The target was an antibiotic biosynthesis monooxygenase from the Terrabacteria group, possibly a single domain of it: MEEFMLCVEYTVKSGYRENFIREVQQSGVLDEIRREDGCLTYEYYCSAAKEDQVLLIEKWATEKQQKTHLDQPHMELLKRIKNKYVTDTSLEKYFPVR

The starting design was an 87-residue minibinder: DEEEEALAKLSLAELEFLFNVYKDMMEALYEAYMEFVAENGEDEEVRRRFFAVYRRIATKARKAAEAAKKKDGGGGIGASLMSFFKQ

The predicted pose of the binder on its target:
């Protein structure tokens, strides 16, 4: 069993960062994600310096659980919200040092 | 799965129609839920009920799209329907 972290950086359409975050929060999708087996952390952060940047920190107990997460029906809803606002996504994966 | 066997009997046109019905239901349900949230704020019970229904409909839409993909050999319509579940 190997927990790991994802750092997902979103670039959002200029002027729409607050709209993006508000819709994600109001949809309730985050609460559904946080109830999934293996979800340890799922948090959004807004960049203090870059108005169009959002960081998502995810922690999962196993890679298998994170793969199952991507197939959940509520993730379709999150992807629809992202498609309205997000212009670029970059992702890095991190494992604990052992 | 009895549902998968029933879907296998449907034509490609019937599967596409069924998928679009489920897709329209999902969009209407989400719109109604977001109107509720905008007017009343978030409520845990309402959210749980919304997602319970949304998940069931989304699962049915996915099964219809998968059945269409099997029926057309990955040629076009099935792949198009499956793209709904991709970014």
């Amino acid at each position: 069993m190997e927990e790991f972290m994802l750092c997902v950086e979103y670039t959002v359409k200029s002027g729409y960062r607050e709209n993006f975050i508000r819709e994600v929060q109001q949809s309730g999708v985050l609460d559904e994600i946080r109830r999934e087996d293996g979800c340890l952390t799922y948090e959004y952060y807004c960049s203090a310096a870059k108005e169009d940047q959002v960081l998502l920190i995810e922690k999962w107990a196993t890679e298998k659980q994170q793969k199952t997460h991507l197939d959940q029906p509520h993730m379709e809803l999150l992807k629809r919200i992202k498609n309205k606002y997000v212009t670029d996504t970059s992702l890095e994966k991190y494992f604990p040092v052992r | 799965d009895e549902e998968e066997e029933a879907l296998a009997k449907l034509s490609l046109a019937e599967l596409e129609f069924l998928f679009n019905v489920y897709k329209d239901m999902m969009e209407a349900l989400y719109e109604a839920y977001m109107e509720f949230v905008a007017e009343n704020g978030e409520d845990e019970e309402v959210r749980r009920r919304f997602f319970a229904v949304y998940r069931r409909i989304a699962t049915k839409a996915r099964k219809a799209a998968e059945a269409a993909k099997k029926k057309d050999g990955g040629g076009g319509i099935g792949a198009s329907l499956m793209s709904f579940f991709k970014q």

The site spanned two largely helical stretches of the target, Glu23 to Arg35 and Asp71 to Asn83, with a nonpolar patch around Val29 and Leu77 bordered by charged side chains. The binder met it with Tyr30, Tyr33, Met34 and Val37 from helix 2, Arg47, Phe50, Phe51, Tyr54 and Arg55 from helix 3, and Phe85 from helix 4. Every verdict on binding here came from scoring the interface of a predicted structure, so neither structures nor outcomes were measured. Each candidate added mutations to the template, meaning the best binder so far.

The first candidate combined E27K, R47F and Q87H. Binder Arg47 had packed against target Gly28 and Asp31 and formed salt bridges with Asp31 and Glu32, while binder Glu27 and Gln87 only grazed the target. It scored below the template, and no reliable complex emerged. Phenylalanine cannot pair with carboxylates, a plausible cause, although the other mutations may have contributed.

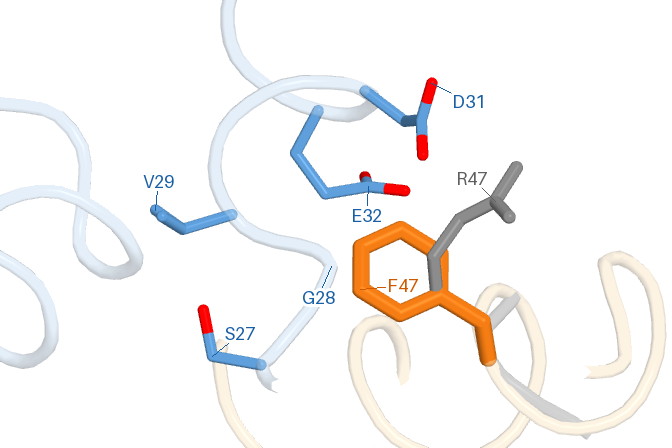
R47F laid onto the template's pose near target Gly28, Asp31 and Glu32, with the old side chain gray, the new one orange and target residues blue. Here and below, any dashes link polar atoms that lie close in one sampled model; a bond that most other predictions lack is treated as absent in the text.

R47I, R48E and F84W came next. Besides the salt-bridging Arg47, they replaced binder Arg48, close to the like-charged target Arg35, and Phe84, which brushed target Glu76. The set was predicted to be damaging and left the binding mode uncertain. Any attraction between the new glutamate and target Arg35 apparently could not offset the other changes.

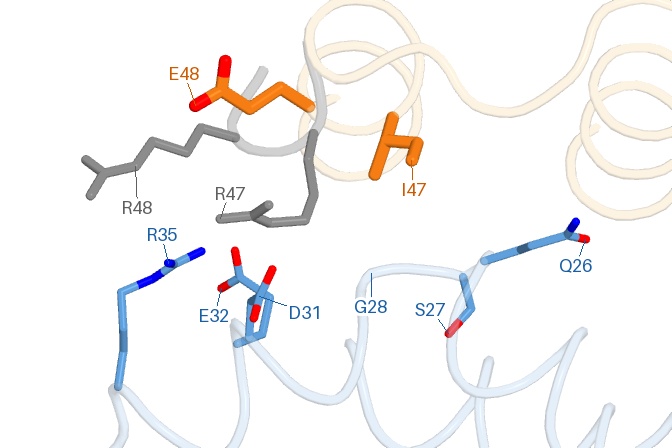
R47I and R48E beside target Asp31, Glu32 and Arg35.

Another candidate carried Y33F, E42Q and F51L. Binder Tyr33 had rested on target Ser27, loop residue Glu42 lay near the like-charged target Asp31, and Phe51 reached target Ser27, Gly28, Val29, Glu32, His74 and Leu77. These mutations were expected to reduce affinity, and the binder could not be placed with confidence. Leucine may have underfilled the space where the ring joined both stretches of the site.

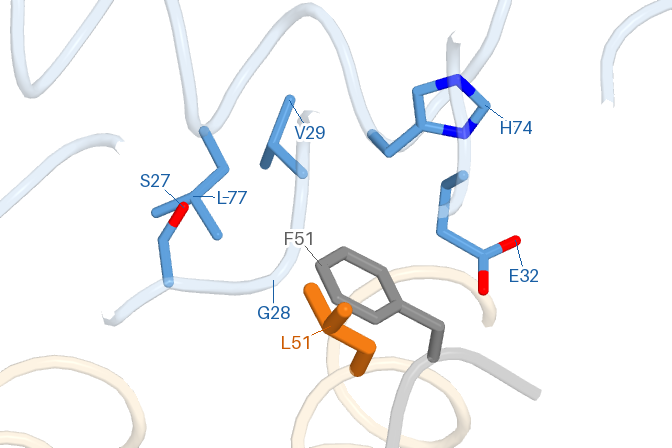
F51L among target Val29, Glu32, His74 and Leu77.

E27S, R47E and A58V altered binder Arg47 along with two light contacts, Glu27 with target Arg80 and Ala58 with target Pro73. The candidate scored below the template without a dependable pose. Glutamate at 47 would face the two target carboxylates that arginine had paired with, making repulsion a likely explanation.

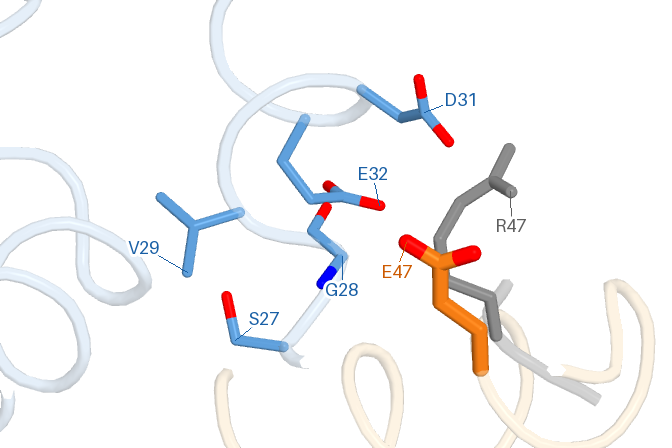
R47E facing target Asp31 and Glu32.

R48D and R62Y removed two arginines from helix 3, one near target Arg35 and the other just reaching target Asp71. The pair was predicted to be damaging, with no trustworthy complex. The old contacts explained little, though the binder had lost positive charge beside a fairly acidic site.

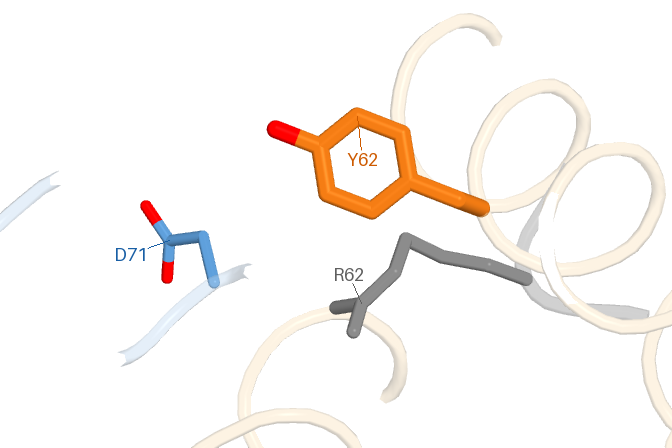
R62Y next to target Asp71.

E27Q, Y33H and F51N were then tried together. Binder Glu27 had skimmed target Arg80, Tyr33 lay on target Ser27, and Phe51 covered the patch around target Val29 and Leu77. Affinity was expected to fall, and no pose was convincing. A small polar amide was probably a poor substitute for a ring on that nonpolar surface.

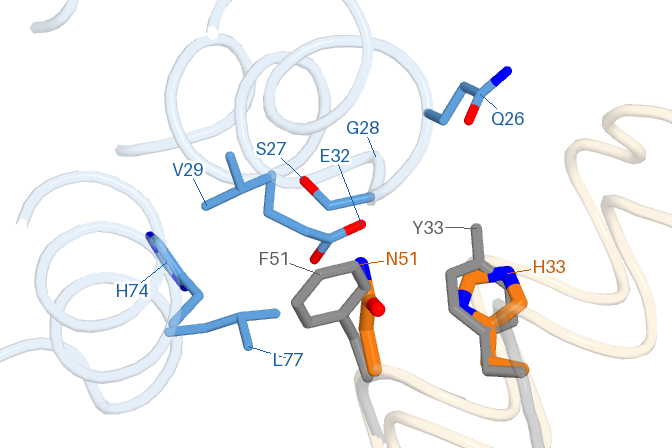
F51N and Y33H laid onto the template's pose near target Ser27, Val29, His74 and Leu77.

M26I, R62A and F84V changed the periphery: binder Met26 had no lasting target contact, and Arg62 and Phe84 made only slight ones with target Asp71 and Glu76. This candidate scored below the template and yielded no credible arrangement. Such faint contacts did not account for the result, although isoleucine and valine, being β-branched, can be less comfortable in helices.

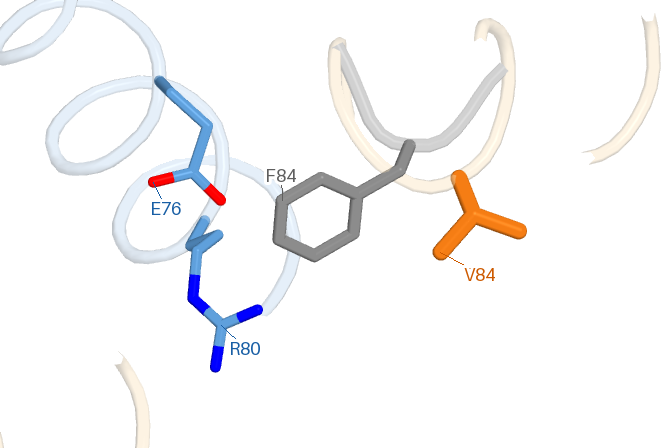
F84V laid onto the template's pose near target Glu76 and Arg80.

F50G and F51A cut back neighboring rings on helix 3, both of which had packed against target Leu77, with Phe51 extending across to target Val29. The mutations were predicted to be damaging, and the docking became unreliable. They likely removed much of the buried hydrophobic surface, and glycine may also have loosened the helix.

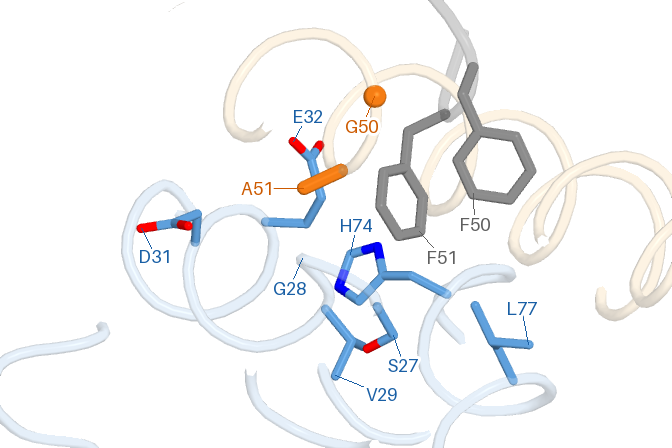
F51A and F50G laid onto the template's pose over target Val29, His74 and Leu77.

T59E and F84A replaced binder residues in glancing contact with target Pro73 and Glu76, respectively. The candidate was expected to reduce affinity and had no well-defined pose. The contacts offered no clear reason, though Phe84 might have helped support helix 4.

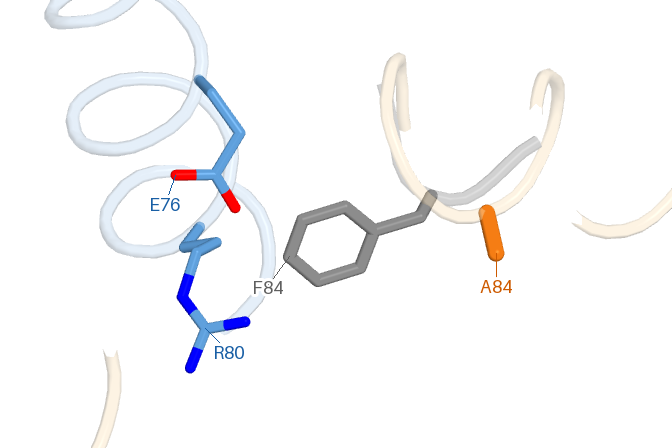
F84A laid onto the template's pose near target Glu76 and Arg80.

F19H and K69E involved positions on helices 2 and 3 that had no consistent contact with the target. The pair scored below the template, again without a reliable complex. Interface contacts could not explain this; an effect on the binder's fold or net charge was possible.

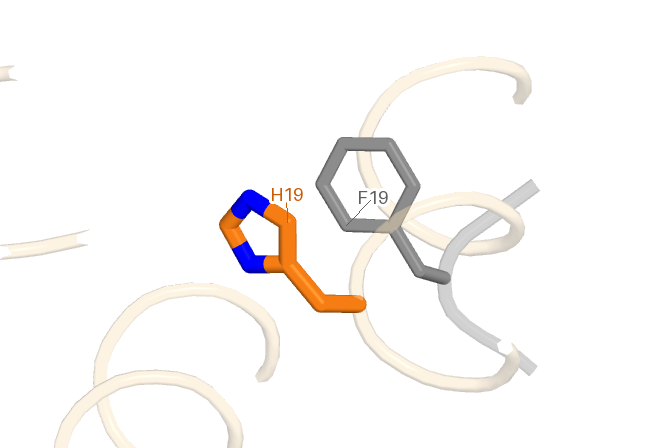
F19H, with no target residue close enough to be drawn.

E27F, F50I and K86Y followed. Binder Phe50 had leaned on target Leu77, while Glu27 and Lys86 just reached target Arg80 and Lys79. The combination was predicted to be damaging, and its placement was uncertain. Isoleucine may have covered Leu77 less well, but the two new aromatics could also have been responsible.

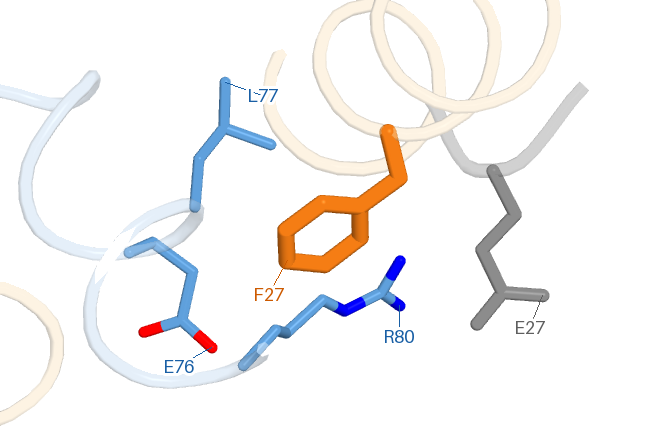
E27F near target Glu76, Leu77 and Arg80.

R47I was next paired with F84Y, changing the binder's partner for target Asp31 and Glu32 and adding a hydroxyl to the ring that brushed target Glu76. The candidate scored below the template, with no secure binding mode. Lost salt bridges were the likelier cause, in keeping with every other replacement of Arg47.

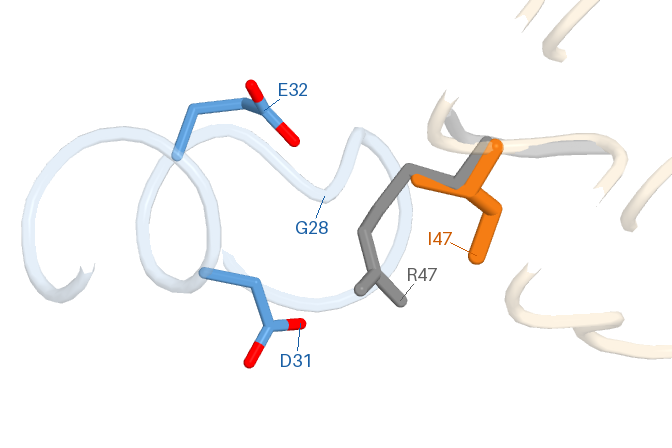
R47I laid onto the template's pose beside target Gly28, Asp31 and Glu32.

M26L, E42Q and Y54W made up the next candidate. Binder Met26 had no steady partner, Glu42 sat near the negative charge of target Asp31, and Tyr54 packed on target Leu77. The candidate scored far above the template and replaced it. Gln42 formed a hydrogen bond to the backbone of target Gln26. Trp54 formed one to the backbone of target Pro73 and packed against Pro73, Glu76 and Leu77, while Leu26 still had no stable contact. Relieved repulsion and broader packing were both plausible contributors, but none of the mutations was tested alone.

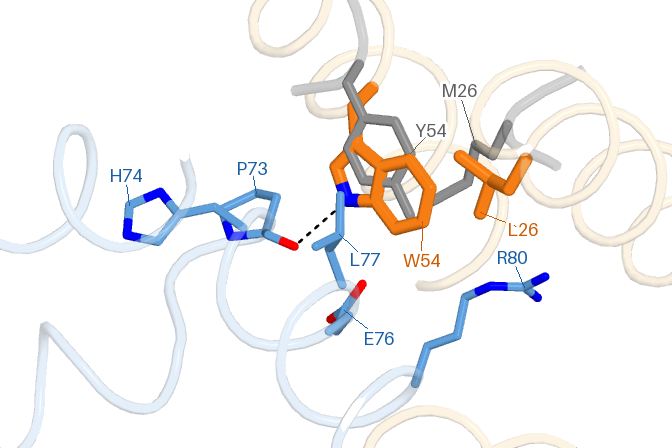
Y54W and M26L, shown with target Pro73, Glu76, Leu77 and Arg80.

On this template, Q42P and R56Q replaced the glutamine bonded to the backbone of target Gln26 and an arginine with no regular target contact. They were predicted to be tolerated, scoring about level, and were not kept. Neither new residue held a contact. Elsewhere, binder Glu27 gained a salt bridge with target Arg80, and Arg47 came near the like-charged target Arg35. The Gln42 hydrogen bond therefore seemed dispensable, or at least replaceable.

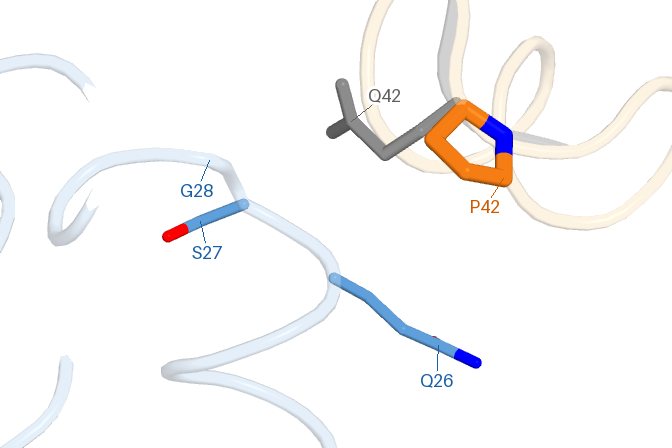
Q42P beside target Gln26, Ser27 and Gly28.

Q42V and R48K changed the same hydrogen-bonding glutamine and the binder arginine near target Arg35. The pair was expected to reduce affinity. Val42 and Lys48 only grazed target Gln26 and Arg35. Binder Tyr33 lost its hydrogen bond to the backbone of target Ser27, Tyr30 gained packing on target Ile81, and Arg47 approached Arg35. Since proline had been tolerated at 42, the shift at Tyr33 or the lysine seemed a better explanation than the missing glutamine bond.

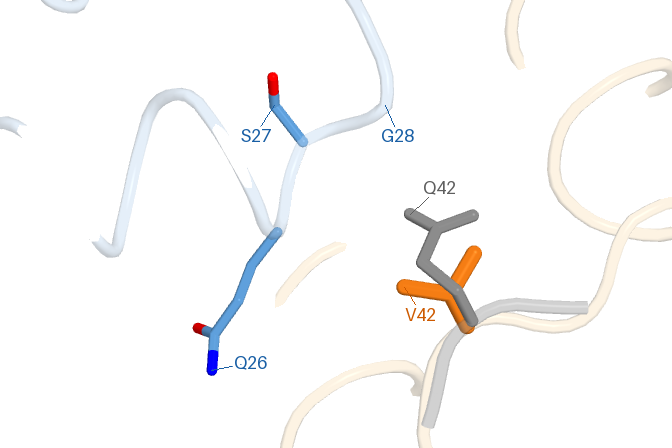
Q42V beside target Gln26, Ser27 and Gly28.

F51I, R55N and K86H were introduced together. In the template, binder Phe51 touched target Gly28, Val29, Glu32, His74 and Leu77, Arg55 packed on target Pro73, and Lys86 made a backbone hydrogen bond to target Lys79. The candidate scored below the template. Ile51 no longer reached Gly28 or His74, although Asn55 kept Pro73 and bonded to the His74 backbone, and His86 retained the Lys79 bond. Helix 2 contacts also shifted, with binder Tyr33 moving from target Ser27 to Gln26. The smaller side chain at 51 may have let the binder settle less favorably.

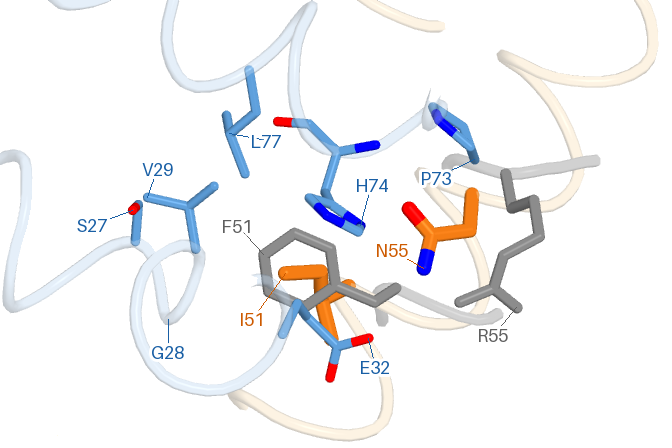
F51I and R55N among target Val29, Glu32, Pro73, His74 and Leu77.

R55Q and A58K altered two binder residues facing target Pro73, the first packed against it and the second only just in reach. They were predicted to be severely damaging, and no reliable complex remained. A long, charged lysine may have been hard to accommodate where alanine had sat, and losing Arg55 may have added to the cost.

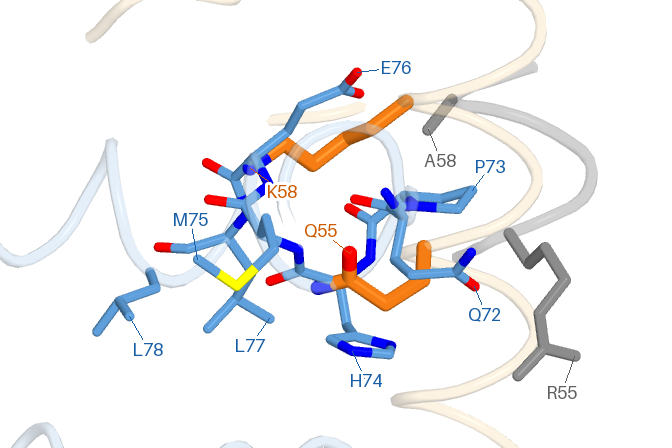
R55Q and A58K laid onto the template's pose near target Pro73, His74 and Glu76.

W54Y and A58V restored the original tyrosine and enlarged the alanine beside target Pro73. Binder Trp54 had covered target Pro73, Glu76 and Leu77 and bonded to the Pro73 backbone. The pair was expected to enhance affinity and became the template. Tyr54 touched only Leu77, but Val58 took over the packing on Pro73 and Glu76. Binder Arg55 gained packing and a hydrogen bond with target His74, and Arg62 bonded to the backbone of target Asp71, while binder Ser83, Phe84 and Lys86 lost backbone bonds to target Lys79. Valine probably filled this corner in a way that seated helix 3 better. Its earlier appearance in a lower-scoring candidate had been alongside the charge reversal R47E.

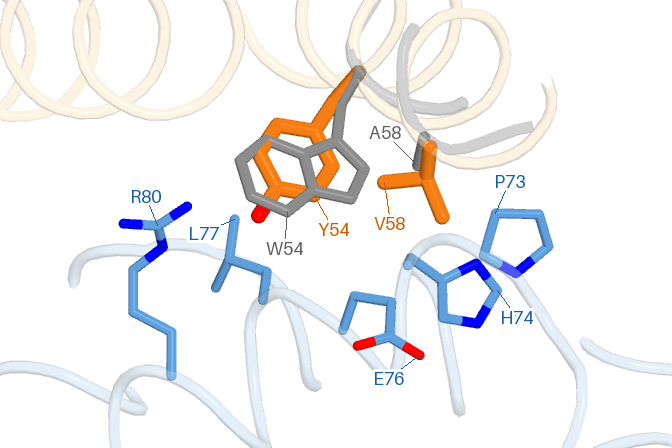
W54Y and A58V against target Pro73, His74, Glu76 and Leu77.

Q42K, R49A and A64V replaced the glutamine bonded to target Gln26 and two helix 3 residues without persistent target contacts. The candidate was predicted to be tolerated, with essentially no change, so the template stayed. Lys42 bonded to the backbone of target Gln25 and formed a salt bridge with target Asp31, while Ala49 and Val64 made no stable contacts. A salt bridge on an exposed loop may gain little over interactions with water.

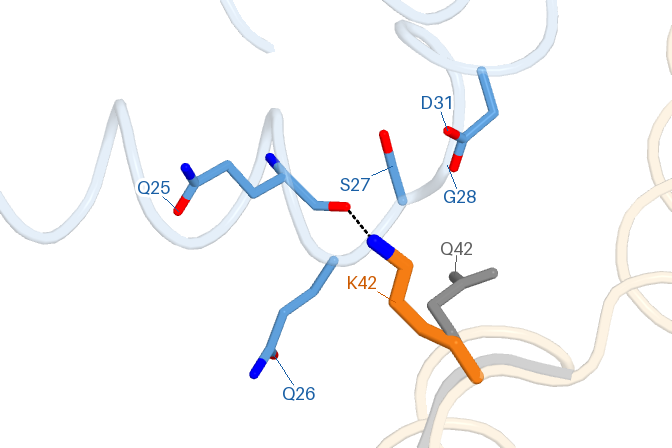
Q42K near target Gln25, Gln26 and Asp31.

The best design overall carried M26L, E42Q and A58V, scored far above the start and had a confidently predicted interface: DEEEEALAKLSLAELEFLFNVYKDMLEALYEAYMEFVAENGQDEEVRRRFFAVYRRIVTKARKAAEAAKKKDGGGGIGASLMSFFKQ

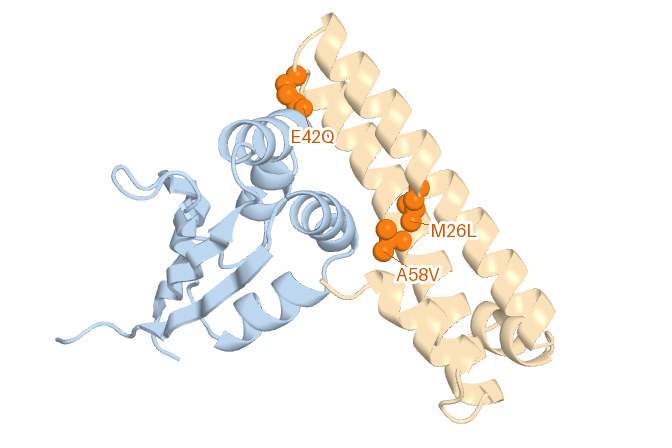
The final complex, with the target pale blue, the binder pale orange and side chains that differ from the start shown as orange spheres.

The predictions favored an aromatic center on helix 3, with binder Phe51 spanning target Val29, His74 and Leu77, and Phe50 and Tyr54 also covering Leu77. Arginines flanked it: Arg47 paired with target Asp31 and Glu32, Arg55 with Glu32 and His74, and Arg62 with Glu76 and the Asp71 backbone. On helix 2, binder Tyr30 and Tyr33 supplied hydrogen bonds to target Glu23 and Ser27, while Met34 and Val37 packed on target Gln26. Binder Phe85 held the edge at target Glu76 and Lys79.

The designs that scored higher also put nonpolar bulk against target Pro73 and Glu76, preferably valine at 58 with tyrosine at 54, and had no acid at 42 near target Asp31. Glutamine, proline and lysine at 42 all appeared in competitive candidates, whereas the valine candidate scored lower. The predictions argued against smaller side chains at 50 and 51, replacement of Arg47 or Arg55, and lysine at 58. Candidates that changed Arg48, Arg62 or Phe84 also scored lower, so a light or seemingly unfavorable contact did not mark a position as free to change. Because every candidate carried several mutations, these preferences remained inferences from computed combinations.